# Interface mutations in a minibinder against a bacterial YcfA family protein

Target, a bacterial YcfA family protein: MSKTYFAGLDKNVITTYSYKMTKREKLLSRAKNNPKDLTFDEFQTLLRHAGWTFDHQKGSHQIWYSPNRRRLPVQPGKNGKAKGYQVEQFLVALMEETDGET

Starting binder: SEDDEILDVLVDLYDEIRDAVEEAHEAGVVSERMYREVKRIMREFRRLARRARRALPIEKMRLLSKMIKLLQRILEIVQ

Here is the predicted structure of the unmutated complex.
């Protein structure tokens, strides 16, 4: 019976990481489709997913760097939202740094 | 990185699946047709894993997503 040979496999790995990857893909898709609709926490999460690193706080701005050292200042907008134009700036930088791969 | 840790976890699960498939095939409990299909998927998984190790974060994410789906397909075939 094939079920005996496969019984010890950790299928929870599939479920866990499928969910995680789907969440990441959906967040990026939301940002592309509606940059104005992200929370600031969601924008920070998106930056981390893309390999950007937080460097320091300067006044009301967080300074982030891309994997290729492109600088982007970001700050929270009203009501815990991201500023749409900053999300757009990130998306432009992301496209420029990943062109030819997508 | 977190994505490299995920890659390592997927490769570990792949290795377990490979060992189980080879044992089941040796024992005659998986057909030659099923075995060939699974081996094809396993080759694609390894190809994606090599690319994922060197990929930038967004491409790495997309490759990991594909790899998870490949492992799921193998498990659906054998179970």
């Amino acid at each position: 019976m094939s079920k005996t040979y496969f019984a010890g496999l950790d299928k929870n790995v599939i479920t866990t990481y499928s969910y995680k990857m789907t969440k990441r893909e959906k967040l990026l898709s939301r940002a592309k489709n509606n940059p104005k609709d992200l929370t600031f926490d969601e924008f920070q999460t998106l930056l981390r997913h893309a390999g950007w690193t937080f460097d320091h706080q300067k006044g009301s701005h967080q300074i982030w760097y891309s994997p290729n050292r492109r600088r982007l200042p970001v700050q929270p907008g009203k009501n815990g939202k991201a500023k749409g134009y900053q999300v757009e700036q990130f998306l432009v930088a992301l496209m420029e740094e990943t062109d030819g791969e997508t | 990185s977190e994505d490299d840790e995920i890659l390592d976890v997927l490769v570990d699960l792949y290795d377990e699946i490979r060992d189980a498939v080879e044992e089941a095939h040796e024992a005659g409990v998986v057909s030659e047709r099923m075995y060939r299909e699974v081996k094809r998927i396993m080759r694609e998984f390894r190809r994606l894993a090599r690319r994922a190790r060197r990929a930038l974060p967004i491409e790495k994410m997309r490759l990991l997503s594909k790899m998870i789906k490949l492992l799921q397909r193998i498990l659906e075939i054998v179970q």

All structures and outcomes described here were computed, and none was measured.

## Contacts with the target's N-terminal loop and adjoining helix

The first candidate carried A27->F, at a helix 1 alanine that lay against target Y5. Predicted affinity was essentially unchanged. Phenylalanine met the same tyrosine, apparently gaining little from its size. The starting binder remained the reference, meaning the best design so far, since mutations were kept only when predicted affinity rose.

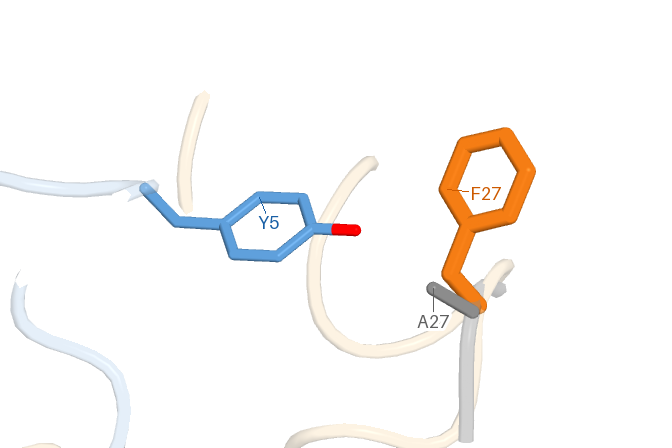
Binder A27->F beside target Y5, with the old side chain gray, the new one orange and target residues blue. These views use one predicted model apiece and draw its polar contacts as dashes; the text follows the consensus of the predictions, so the two can differ.

Q79->M replaced the binder's terminal glutamine, which grazed target F6 and K11. Predicted affinity held level. Methionine made fuller contact with both, but packing at a potentially mobile chain end may be worth little.

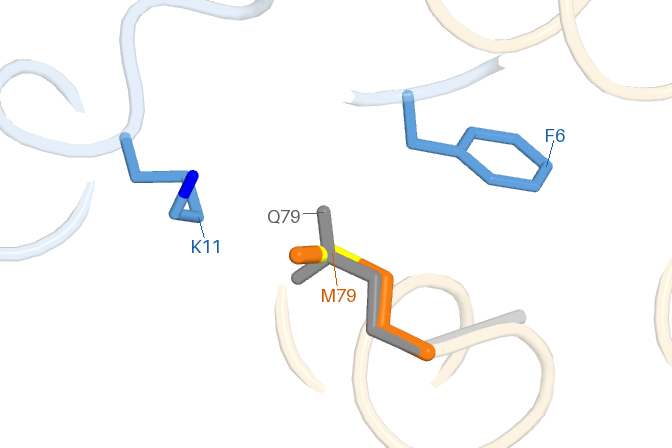
Binder Q79->M with target F6 and K11.

In helix 3, I68->M altered a residue nestled against target I14, Y17 and S18. This candidate had lower predicted affinity. Methionine reached target M21 but left I14, suggesting that a compact, branched side chain fitted better than a long, flexible one.

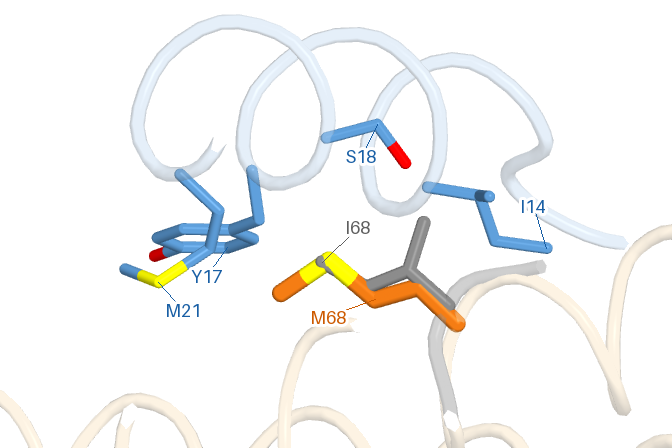
Binder I68->M among target I14, Y17, S18 and M21.

L64->Q changed a helix 3 leucine that only brushed target M21. Predicted affinity was lower. Glutamine made equally marginal contact, while binder E2 lost its salt bridges to target K20 and R24. The local contacts did not explain the result, though a polar group may have disturbed the binder's own packing.

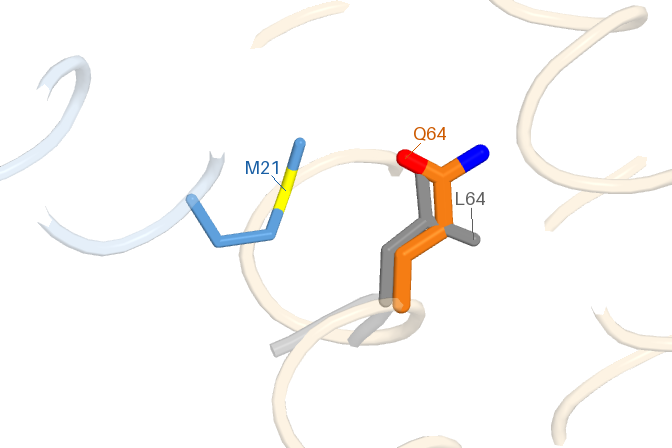
Binder L64->Q near target M21.

The next candidate combined Q79->M with A20->D, at a helix 1 alanine resting on target F6. No appreciable change in affinity was predicted. Aspartate still touched F6 and methionine again met target F6 and K11, so position 20 appeared to tolerate a charge.

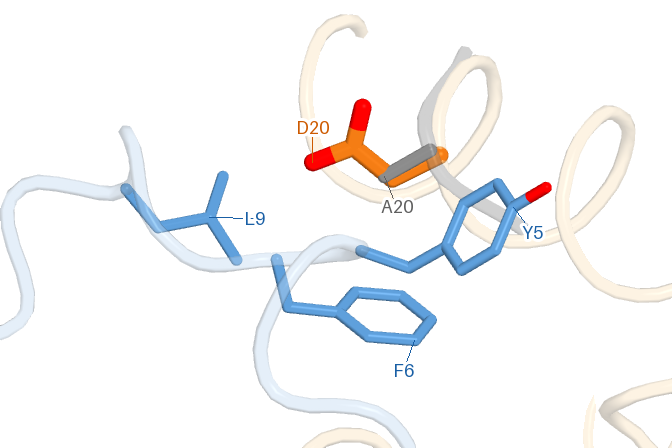
Binder A20->D with target Y5, F6 and L9.

## The patch at target A50 and the basic residues K20 and R24

E16->Q in helix 1 was paired with P57->L at the start of helix 3. The glutamate had skimmed target L9 and D10, and the proline had covered target A50 and G51. Predicted affinity stayed about the same. Glutamine remained peripheral, while leucine contacted target A50, L94 and T98. Binder I58 lost A50, so the packing was perhaps merely redistributed.

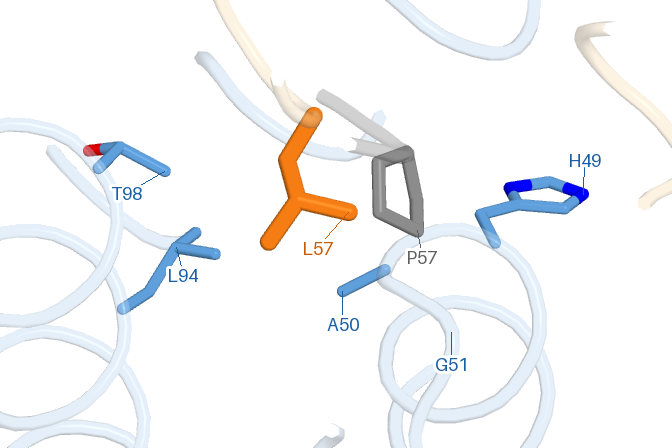
Binder P57->L with target H49, A50, G51, L94 and T98.

A24->V enlarged a helix 1 residue facing target Y5 and F6, while I58->V shortened a helix 3 residue facing target A50 and L94. Together they lowered predicted affinity. Binder V24 exchanged target F6 for S2, and V58 kept its partners. Either crowding at 24 or thinner packing at 58 could have been responsible.

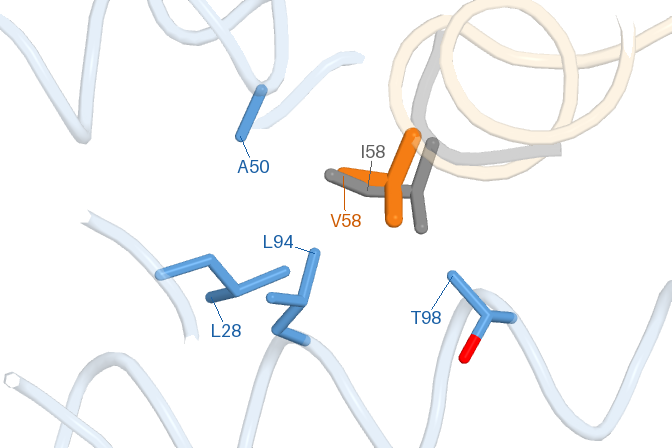
Binder I58->V with target L28, A50, L94 and T98.

E2->D shortened a helix 1 side chain that formed salt bridges with target K20 and R24. Predicted affinity was comparable to the reference. Aspartate retained only K20, which suggested that the link from this position to R24 was dispensable.

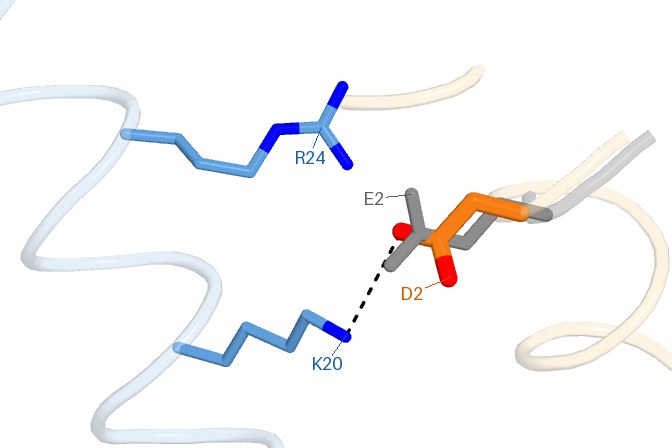
Binder E2->D with target K20 and R24.

## The surface around target F6 and L9

I17->Y, at a helix 1 contact with target L9, came with L56->R, at a loop residue lightly touching target E97 and E101. Predicted affinity was higher, and both mutations entered the reference. Binder Y17 kept L9 and hydrogen-bonded to the backbone of target D10, while binder R56 hydrogen-bonded to target N68. Either new polar contact might have helped, but their effects were not separated.

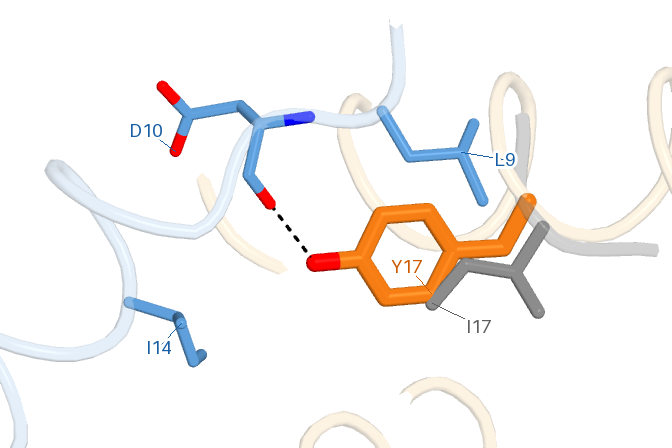
Binder I17->Y with target L9, D10 and I14.

A20->G removed a methyl group that now contacted target F6 and L9. This left predicted affinity about where it was. Glycine only grazed target Y5 and F6, implying that the alanine's packing contributed little.

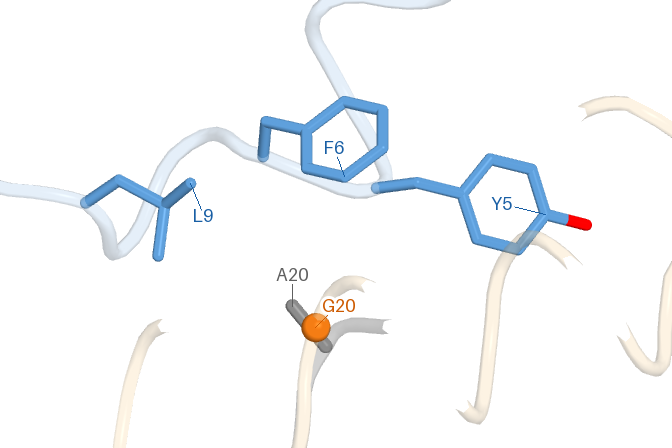
Binder A20->G near target Y5, F6 and L9.

A24->W, facing target Y5 and F6, was combined with M61->H, at a helix 3 methionine lying across target M21 and R24. The result was lower predicted affinity. Histidine kept the methionine's partners. Tryptophan added target L9, but binder A20 lost target F6 and L9, and binder E23 lost target Y5. The bulky ring may have displaced its neighbors, or histidine may have packed less well.

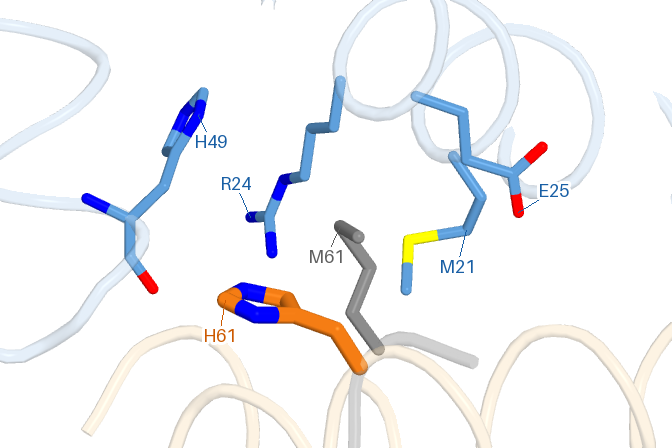
Binder M61->H with target M21, R24, E25 and H49.

A20->L and A27->L enlarged the alanines against target F6 and L9 and against target Y5, respectively. Predicted affinity scarcely moved. The leucines touched the same residues, and binder E23 gained a hydrogen bond to target Y5. Extra nonpolar bulk again seemed to offer little here.

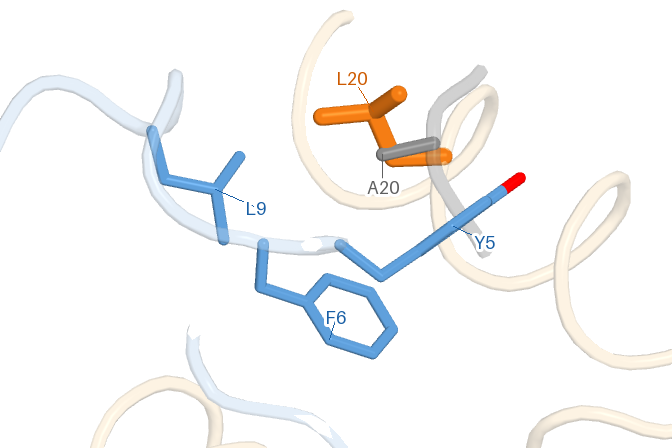
Binder A20->L with target Y5, F6 and L9.

V9->A trimmed a helix 1 contact with target Y17, and L75->V trimmed a helix 3 contact with target L9 and K11. Affinity was predicted to be lower. Alanine still touched target Y17, but valine no longer reached L9, which binder A20 also lost. Reduced hydrophobic burial at either site was a plausible cause.

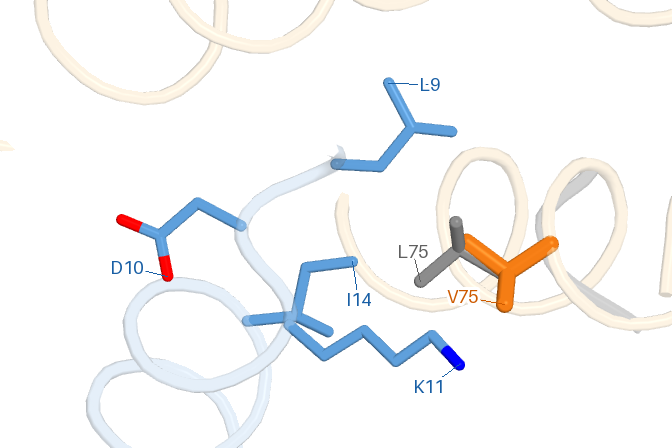
Binder L75->V with target L9, D10, K11 and I14.

## Polar contacts at target D10, R24, E25 and the C-terminus

R56->S and S65->Y replaced the loop arginine hydrogen-bonded to target N68 and the helix 3 serine hydrogen-bonded to target E25. Predicted affinity fell. Binder S56 bonded to target E101 instead, and Y65 lay against target M21 and T22 without bonding to E25. The new contacts apparently did not compensate for the old, though neither mutation was tested alone.

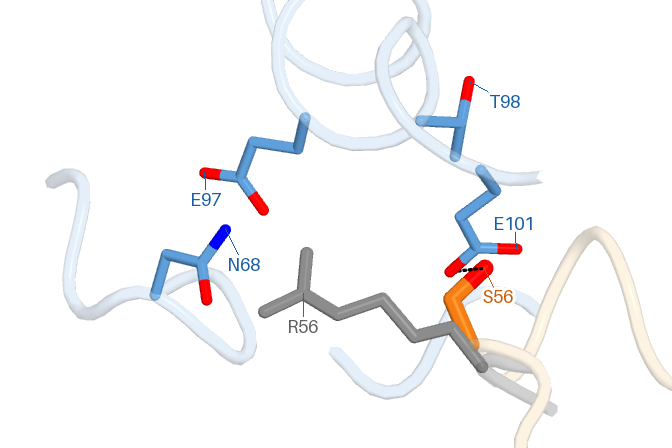
Binder R56->S with target N68, E97, T98 and E101.

In helix 1, D3->Q replaced an aspartate salt-bridged to target R24, and Y17->H replaced the tyrosine touching target L9 and the D10 backbone. The pair gave lower predicted affinity. Glutamine only brushed target R24 and H49, while histidine kept L9 without the backbone hydrogen bond. The lost charge, the shorter ring or both could account for this.

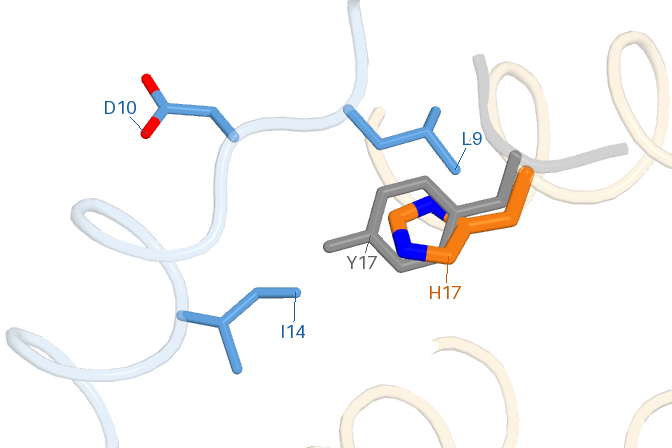
Binder Y17->H with target L9, D10 and I14.

V9->S, opposite target Y17, accompanied R62->T in helix 3. The arginine had touched target T102 and hydrogen-bonded to its backbone, but sat near the like charge of target K32. Predicted affinity was similar to the reference. Serine kept its contact with target Y17 and added a hydrogen bond, whereas threonine had no consistent partner. Relief of repulsion may have offset the lost contacts.

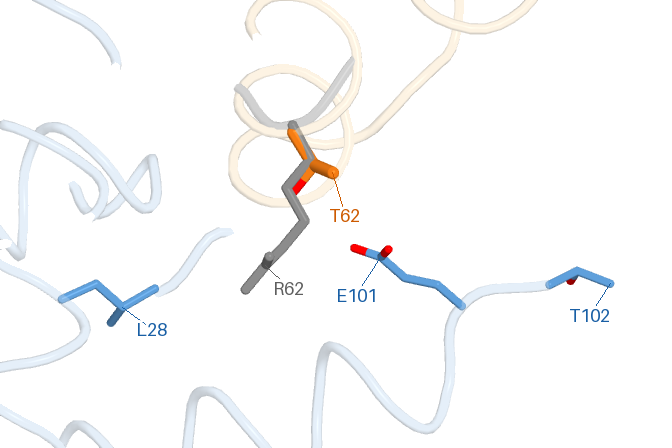
Binder R62->T with target L28, E101 and T102.

R62->H changed only that arginine, still against target T102 and near K32. Predicted affinity was higher, making this candidate the reference. Histidine preserved the T102 interactions and hydrogen-bonded to target E25, while binder I58 gained target L28. A mostly neutral ring probably eased the repulsion while, unlike threonine, staying engaged with the target.

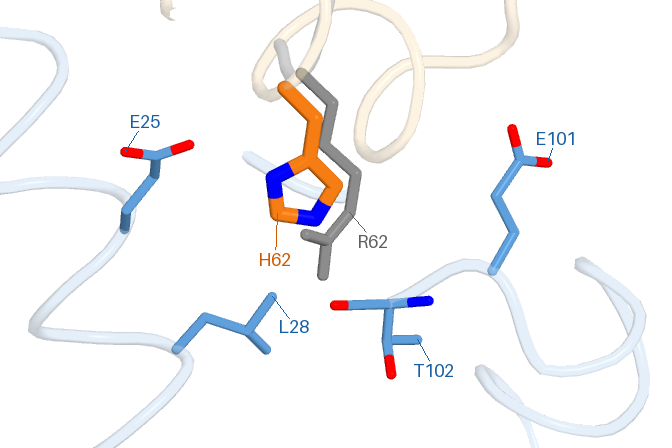
Binder R62->H with target E25, L28, E101 and T102.

## Helix 3 against target I14

L71->I altered the branching of a side chain resting on target I14. Predicted affinity was effectively the same. Isoleucine maintained that contact, so either shape seemed acceptable.

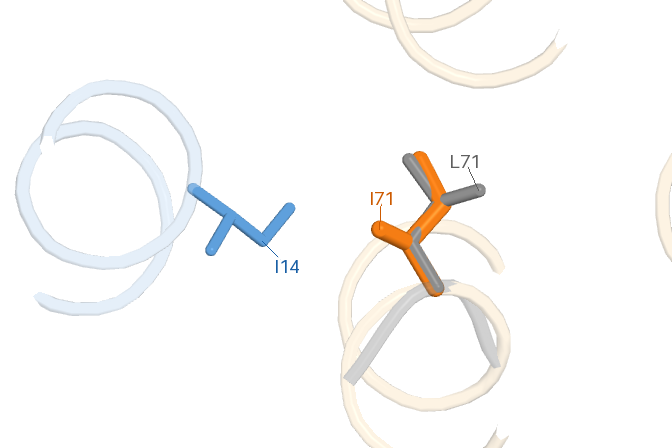
Binder L71->I beside target I14.

A20->D, facing target F6 and L9, was joined by I68->V, at the isoleucine now touching target I14, Y17, S18 and M21. This candidate had higher predicted affinity, and both mutations were kept. Aspartate retained only F6, and valine retained all but M21. Binder Q72 gained a hydrogen bond to target S18, and binder H62 and S65 settled against target E25, although binder Y17 lost its bond to target D10. Valine may have let helix 3 sit closer while holding I14, which methionine had lost. A20->D had appeared neutral earlier, but in a different background, so the credit remained uncertain.

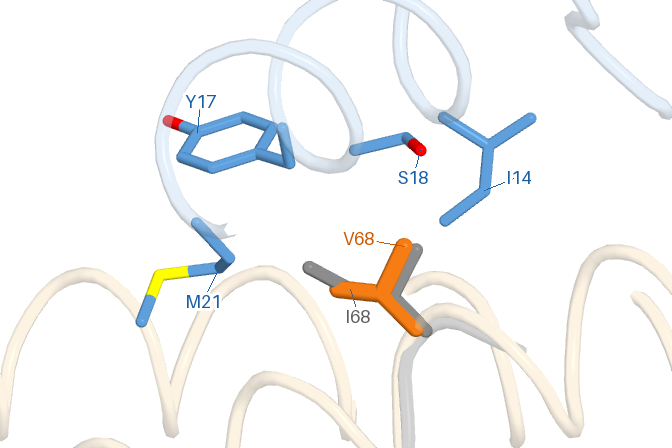
Binder I68->V among target I14, Y17, S18 and M21.

## The interface as a whole

The best design carried I17->Y, A20->D, L56->R, R62->H and I68->V, and its predicted affinity was far higher than that of the starting binder, with a confidently modelled interface.

Final binder: SEDDEILDVLVDLYDEYRDDVEEAHEAGVVSERMYREVKRIMREFRRLARRARRARPIEKMHLLSKMVKLLQRILEIVQ

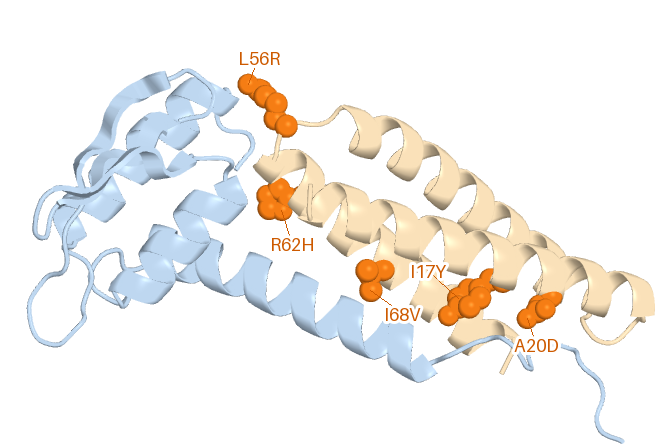
The final complex, with the target pale blue, the binder pale orange and side chains that differ from the start as orange spheres.

The predictions favored a largely nonpolar face on helices 1 and 3. Binder V21, A24 and V78 covered target F6, binder Y17 and L75 covered target L9, binder V68 and L71 covered target I14, and binder I58 and M61 met the surface around target L28. Position 68 did best with a compact, branched side chain. The favored polar residues were aspartate at 3 for target R24, histidine at 62 and serine at 65 for target E25, and arginine at 56. Binder positions 20, 27, 57 and 79 tolerated the replacements tried.

The predictions argued against methionine at 68, glutamine at 64, and arginine at 62 near target K32. On the weaker evidence of paired mutations, they also disfavored bulk at 24 or 65, shorter side chains at 17, 56, 58 or 75, alanine at 9, histidine at 61, and loss of the negative charge at 3.